Researcher: The target is DNA mismatch repair protein MutT, from Hyphomicrobiales.

Target sequence: MKIRLFHWAHLARRPLTLGVRALAFDPTGRVFLVRHTYLPGWHLAGGGVDAGETTETAVARELMEEGGVSLDARPALVSVHFNRAASQRDHVLVYLCRDVRQAAPKAPDLEIADSGFFALDALPTGTTPATLRRIAEHRGDAPVDPHW

Starting minibinder: PSRAEIRARRRELDEEFAWLARNEARVLEKFDALRRRLDAEREALGGDATPEQAEALDAAMASALHGQRRFVRKVGDHFSTLRHNYRELRKMA

A model of the two together, with the target as the first chain:
């Protein structure tokens, strides 16, 4: 009991947060992007990592929840970025997810205003700069930036 | 940074905050309206509901509640980011 209370006090003073984002491609090489009802722009699917789950579980969960997108293969961690715009303690893990499946296009809901698979040479207007940087890094057009 | 740059950054944060707050309020009202509609449909069916109709409405309500909890959490994360950015700006002033 006392050791557990000490660990909780220690964690409360120095929390790091983790987020995950998916570079999720269908079999034709199109990337899955979402537009949220509460944020401007087109983003990679993703979100925060919950307590008690792995980051691989988190990225799979977010793809299913945001897009009805499922994985057959294990996602591959490709980069980690410091997200200083969010806080001094937030890091984003980028997972490559190839040949993802979607049984039917996802209809808009109250969280997700729009979503879809886009060719890398025809990304939608308003794709966020962070999303563009990750795509450029994936294509080999830029070195991986340690910042989000 | 100059005083003008600090004021410009403050205006940007104020606009981001206002936009986020307006969109949160709008979407939360739509969640409330959805739940009210589902409650009314359930009440309208009453004891005449088939098991299939009752199950479908119960599932729709569970889905709406799940969606609202997820939305509130994600919007809350973005408000935390804004609070951080206001704090950093205040250190510069």
């Amino acid at each position: 009991m006392k050791i557990r209370l000490f660990h909780w006090a220690h964690l409360a003073r120095r929390p790091l947060t983790l987020g995950v984002r998916a570079l999720a491609f269908d079999p034709t090489g199109r990337v899955f992007l979402v537009r949220h009802t509460y944020l401007p722009g087109w983003h990679l699917a993703g979100g925060g990592v919950d307590a008690g789950e792995t980051t691989e579980t988190a990225v799979a969960r977010e793809l299913m929840e945001e897009g009805g997108v499922s994985l057959d293969a294990r996602p591959a961690l490709v980069s980690v970025h410091f997200n200083r715009a969010a806080s001094q303690r937030d890091h984003v893990l980028v997972y490559l997810c190839r040949d993802v499946r979607q049984a039917a296009p996802k209809a808009p809901d109250l969280e997700i205003a729009d979503s879809g698979f886009f060719a890398l040479d025809a990304l939608p207007t308003g794709t966020t700069p962070a999303t563009l940087r990750r795509i450029a890094e994936h294509r080999g057009d830029a070195p991986v930036d340690p910042h989000w | 940074p100059s005083r003008a740059e600090i004021r410009a950054r403050r205006r940007e944060l104020d606009e981001e905050f206002a936009w986020l707050a307006r969109n949160e309020a709008r979407v939360l009202e739509k969640f409330d309206a959805l739940r009210r509609r589902l409650d009314a449909e359930r009440e309208a069916l009453g004891g005449d509901a088939t098991p299939e109709q009752a199950e479908a409405l119960d599932a729709a309500m569970a889905s709406a509640l799940h969606g609202q909890r997820r939305f509130v959490r994600k919007v809350g994360d973005h408000f935390s980011t804004l609070r951080h950015n206001y704090r950093e700006l205040r250190k510069m002033a």

Modeller: Every structure and binding outcome here is predicted rather than measured.

Researcher: The first variant is K74A+H78Y, in binder helix 2. K74 forms salt bridges with target E62, E66 and E111, hydrogen-bonds to the G46 backbone and touches Y38, while binder H78 rests against target Y38 and L39. Does the predicted hold change?

Modeller: Yes, it weakens, and no reliable pose emerges. Losing lysine's charge beside those glutamates is a likely cause, though the tyrosine may contribute.

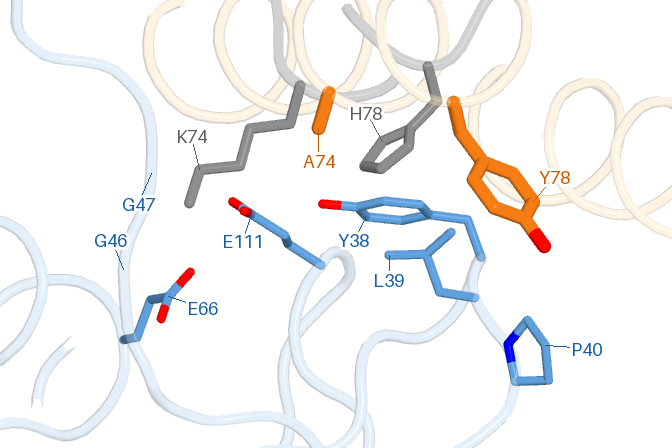
K74A+H78Y near target Y38, L39, E66 and E111, with old side chains gray, new ones orange and target residues blue. Each close-up shows one of several predicted models, with close polar atoms joined by dashes; the text counts only contacts that most of the models share.

Researcher: Binder N23, in helix 1, touches target Y38, and binder H84, in helix 2, meets target A86 and S87. True or false: N23I+H84N would outperform the starting design, our reference.

Modeller: False, it is predicted to underperform. Its placement is uncertain, so the contacts cannot tell us which mutation hurts.

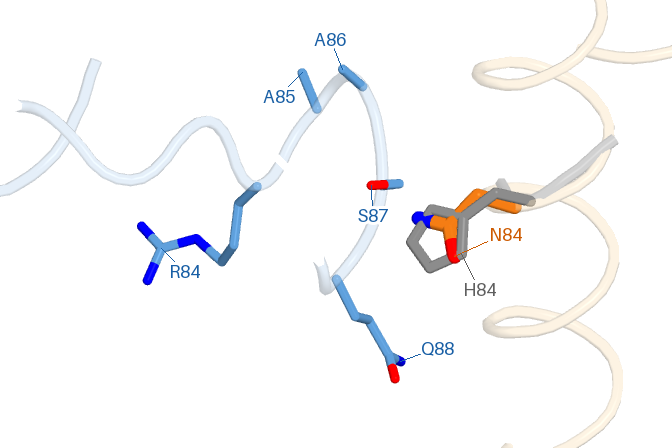
H84N beside the target loop from R84 to Q88.

Researcher: I'm deciding whether to order K30R. This helix 1 lysine lies against target L110. Is predicted binding better or worse?

Modeller: Worse; it drops. Arginine keeps the charge, and without a dependable pose the loss goes unexplained.

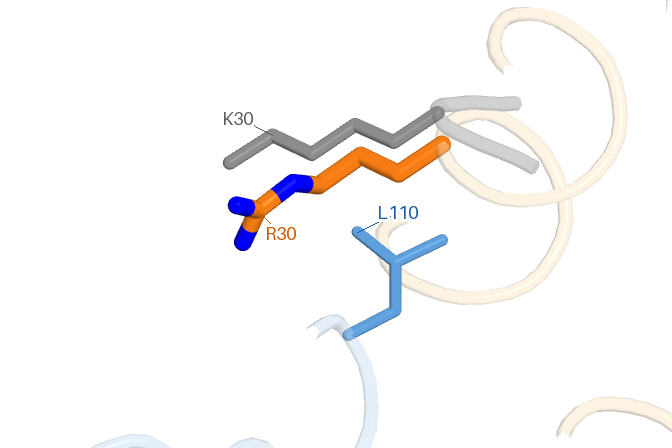
K30R beside target L110.

Researcher: Binder L34 grazes target L110. Binder R70 forms salt bridges with target E62, E65, E66 and E111, near the like-charged R61. Should L34V+R70P count as a gain-of-binding variant?

Modeller: No, predicted binding falls sharply, with no clear pose. Proline removes the charge and tends to break helices, which probably matters, although L34V's share is unknown.

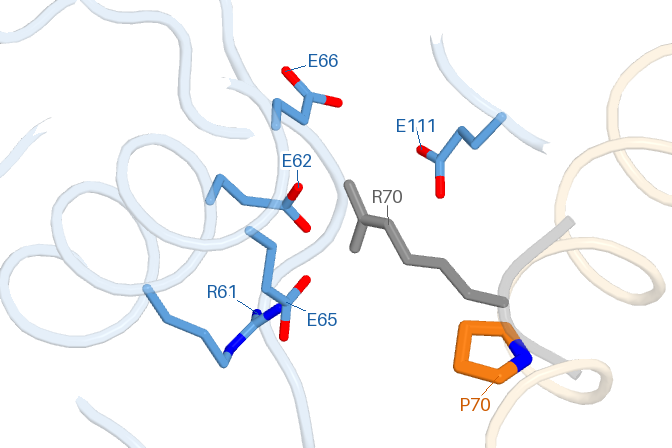
R70P with target R61, E62, E65, E66 and E111.

Researcher: Quick question: does V27T+T81A improve binding? V27 sits against target L110, and T81 against target A86.

Modeller: Yes, predicted binding goes up, and this becomes the reference. Both new residues keep the same partners, so the contacts don't explain the gain. Alanine may suit the small, nonpolar target A86, but neither mutation is tested alone.

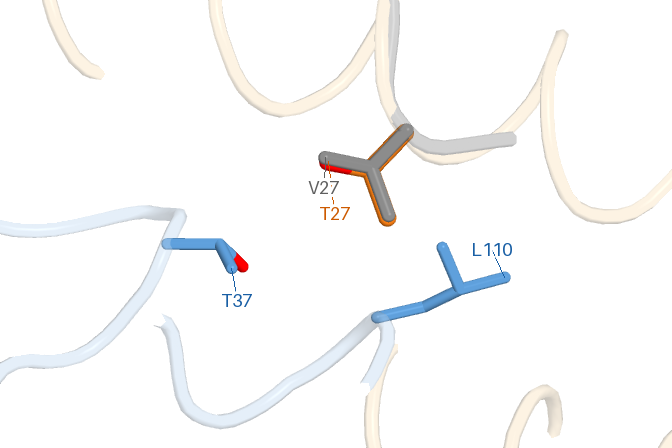
V27T near target T37 and L110.

Researcher: Binder E16 has no lasting target contact, while binder N85 hydrogen-bonds to the backbone of target A85. If we make E16Q+N85Q, do we lose affinity?

Modeller: No, we gain predicted affinity, and both mutations carry forward. Binder Q16 still lacks a steady partner. Binder Q85 keeps the hydrogen bond and also nestles against target A85, so its extra length may help, as might removing the charge at 16.

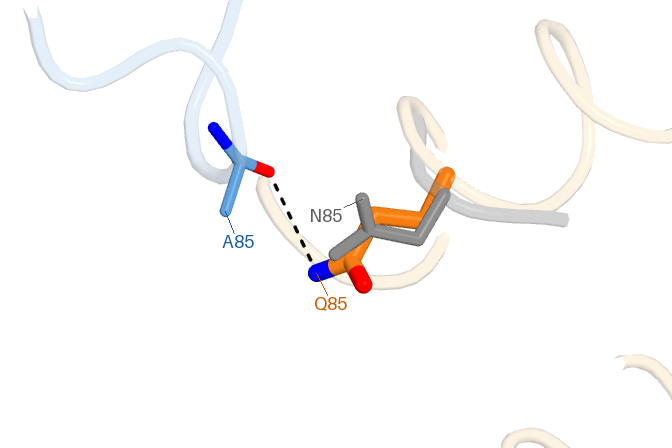
N85Q beside target A85.

Researcher: Binder K30 touches target L110, and binder F71 touches target Y38. If we swap in K30R+F71V, does the binder hold on any differently?

Modeller: Yes, it is predicted to hold on better, making this the reference. R30 stays on target L110, and V71 meets target Y38 and E111. Binder T27 trades target L110 for a hydrogen bond to target T37. Binder N23 and L34 settle against target Y38 and L110 respectively, while binder H78 leaves that tyrosine and binder R73 moves away from target R61. Since K30R alone hurts the starting design, the smaller valine plausibly lets the helices seat better, though the backgrounds differ.

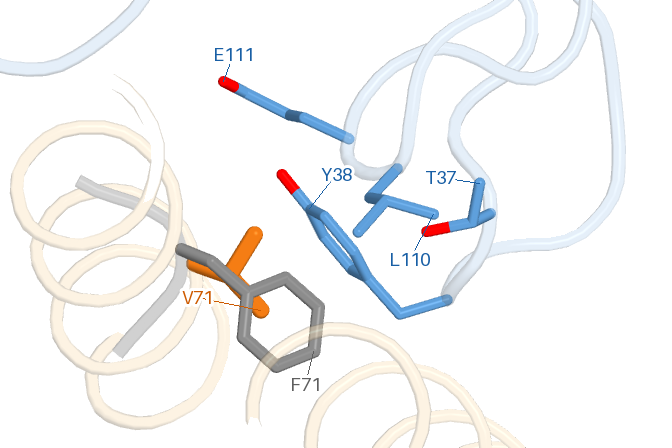
F71V with target T37, Y38, L110 and E111.

Researcher: Binder R70 now pairs with target E62, E66 and E111, and binder A81 touches target A86. True or false: R70E+A81M would outperform the reference.

Modeller: False, it is predicted to underperform badly. The pose shifts, binder E70 lies near the like charges of target D50 and E62, and binder M81 finds no stable contact. Binder T27 also loses its hydrogen bond. Repulsion probably outweighs the new contacts formed elsewhere, though methionine's bulk could also cost something.

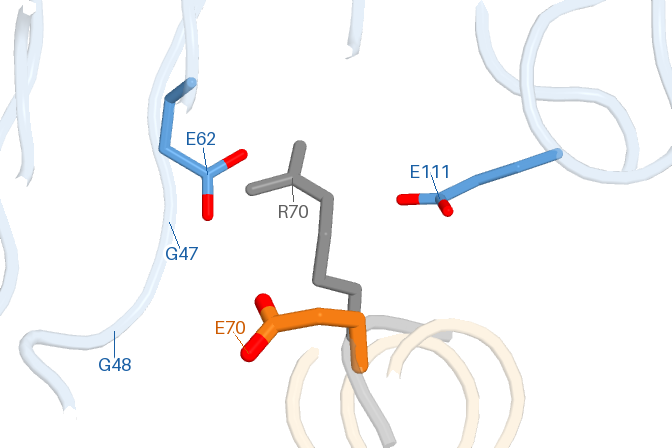
R70E near target G47, E62 and E111, with the old binder laid onto the new pose.

Researcher: I'm considering ordering E24S. This helix 1 glutamate only brushes target Y38. Does the variant bind better or worse than the reference?

Modeller: Better; predicted binding improves, and E24S is kept. Serine also just skims target Y38, and binder R70 stops packing against target E111, so the contacts offer no clear explanation. Shedding a negative charge may help against an acidic site.

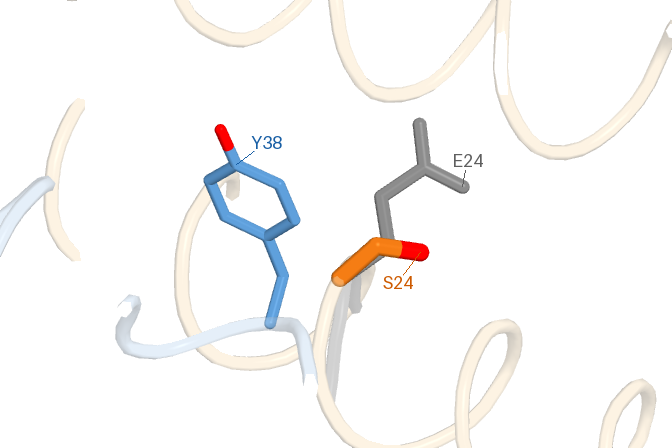
E24S beside target Y38.

Researcher: Binder W19 covers target Y38, L39 and P40, and binder T27 hydrogen-bonds to target T37. Is W19M+T27F a gain-of-binding variant?

Modeller: No, it loses predicted binding. M19 reaches only target P40. F27 gives up the hydrogen bond and leans on target L110, which binder L34 no longer packs against. Losing either tryptophan's broad ring or threonine's hydroxyl could account for it.

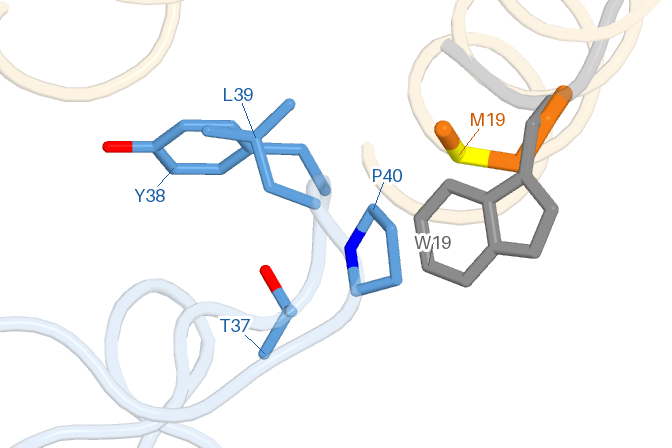
W19M beside the target loop from T37 to P40.

Researcher: Binder H66 hydrogen-bonds to and rests on target E65. Binder Q85 touches target A85 and bonds to its backbone. Briefly, does H66N+Q85E bind better?

Modeller: No, it is expected to bind worse. N66 keeps the hydrogen bond without the packing, and E85 loses steady contact, perhaps because glutamate cannot donate a hydrogen bond to a backbone carbonyl. Binder R69 gains a salt bridge to target D50, but binder K74 loses its bridge to target E62.

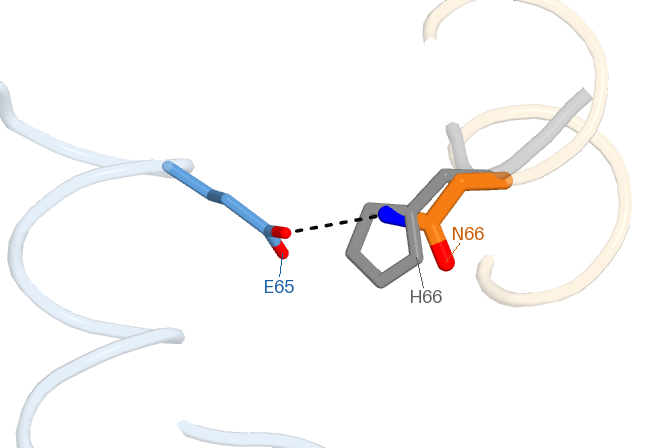
H66N beside target E65, with the old binder laid onto the new pose.

Researcher: With binder H66 on target E65, and binder V71 against target Y38 and E111, do we lose affinity by making H66R+V71F?

Modeller: Yes, predicted affinity falls steeply. R66 has no steady partner, F71 touches only target Y38, and binder R73 again approaches the positive target R61. That fits a preference for valine at 71, but the lost histidine contacts could matter as much.

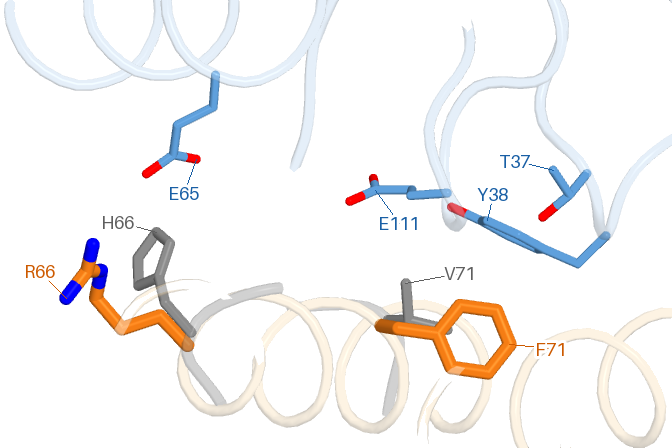
H66R+V71F with target T37, Y38, E65 and E111.

Researcher: Binder R70 bridges to target E62, E65, E66 and E111, and binder Q85 bonds to the target A85 backbone. Does swapping in R70Y+Q85W change the hold?

Modeller: Yes, the modelled hold is far weaker, with no trustworthy pose. Tyrosine cannot replace the salt bridges, and tryptophan may be too bulky for the target loop.

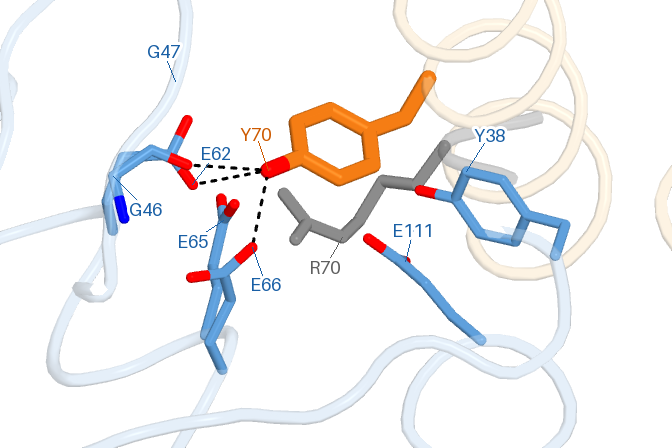
R70Y near target Y38, E62, E65, E66 and E111.

Researcher: True or false: R70K alone, replacing that same arginine among the target glutamates, would outperform the reference.

Modeller: False, it is predicted to underperform. K70 keeps salt bridges to target E62, E65 and E111 but misses E66. Charge alone seems insufficient; arginine's longer side chain and broad, forked tip probably span the cluster better.

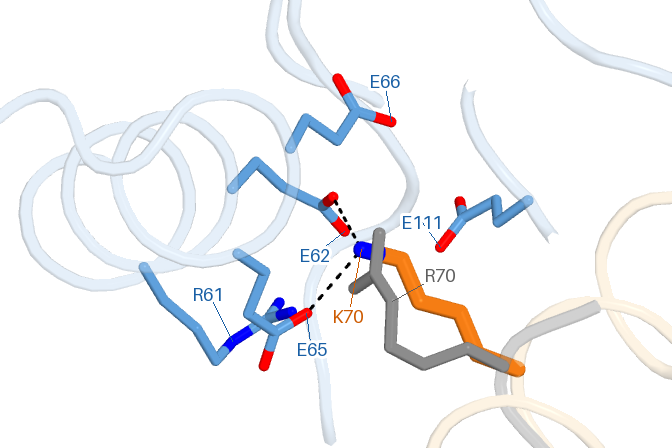
R70K with target R61, E62, E65, E66 and E111.

Researcher: What about ordering R70K+K74Y? Both old residues pair with the target glutamates, and binder K74 also contacts target Y38 and the G46 backbone. Better or worse than the reference?

Modeller: Much worse; predicted binding drops heavily. In a shifted pose, K70 takes over the old lysine's bonds to target G46, E62, E66 and E111. Y74 lies against target Y38, L39 and G47 and hydrogen-bonds to the G46 and G47 backbones. Since R70K alone costs less, K74Y appears to add harm, probably by leaving one positive charge to do the work of two.

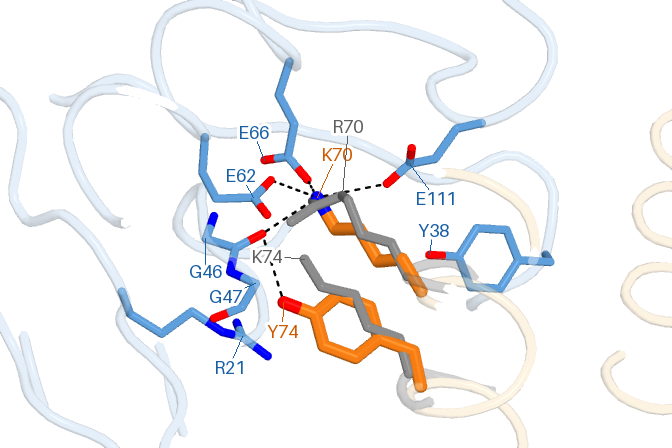
R70K+K74Y near target Y38, G46, G47, E62, E66 and E111, with the old binder laid onto the new pose.

Researcher: Which design comes out best overall?

Modeller: The one carrying E16Q+E24S+V27T+K30R+F71V+T81A+N85Q. It is predicted to bind far better than the start, and its interface is modelled with confidence.

Final sequence: PSRAEIRARRRELDEQFAWLARNSARTLERFDALRRRLDAEREALGGDATPEQAEALDAAMASALHGQRRVVRKVGDHFSALRHQYRELRKMA

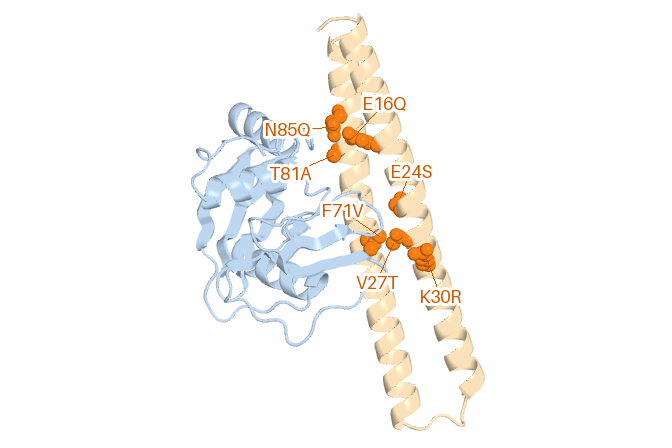
The final complex, with the target pale blue, the binder pale orange and side chains that differ from the start as orange spheres.

Researcher: What does this target want from a binder?

Modeller: Above all, the predictions favor positive charge facing target E62, E65, E66 and E111: arginine at binder position 70 and lysine at 74. Alongside them, binder H66 hydrogen-bonds to target E65, and binder R73 pairs with target D50.

The favored design covers the target loop from Y38 to P40 with a broad tryptophan at 19, compact valines at 71 and 75, and binder N23 and H78. Threonine at 27 bonds to target T37, while binder R30, F31 and L34 surround target L110. Along the target loop from R84 to Q88, it uses a small alanine at 81 and hydrogen-bonding side chains at 84, 85 and 88. At the edge, serine is preferred to glutamate at 24.

The predictions argue against replacing binder R70, even with lysine, or removing the charge at 74. More tentatively, because these mutations come in pairs, they disfavor proline within helix 2, bulky residues at 27, 71 and 81, a slimmer residue at 19, replacing H66, and glutamate or tryptophan at 85.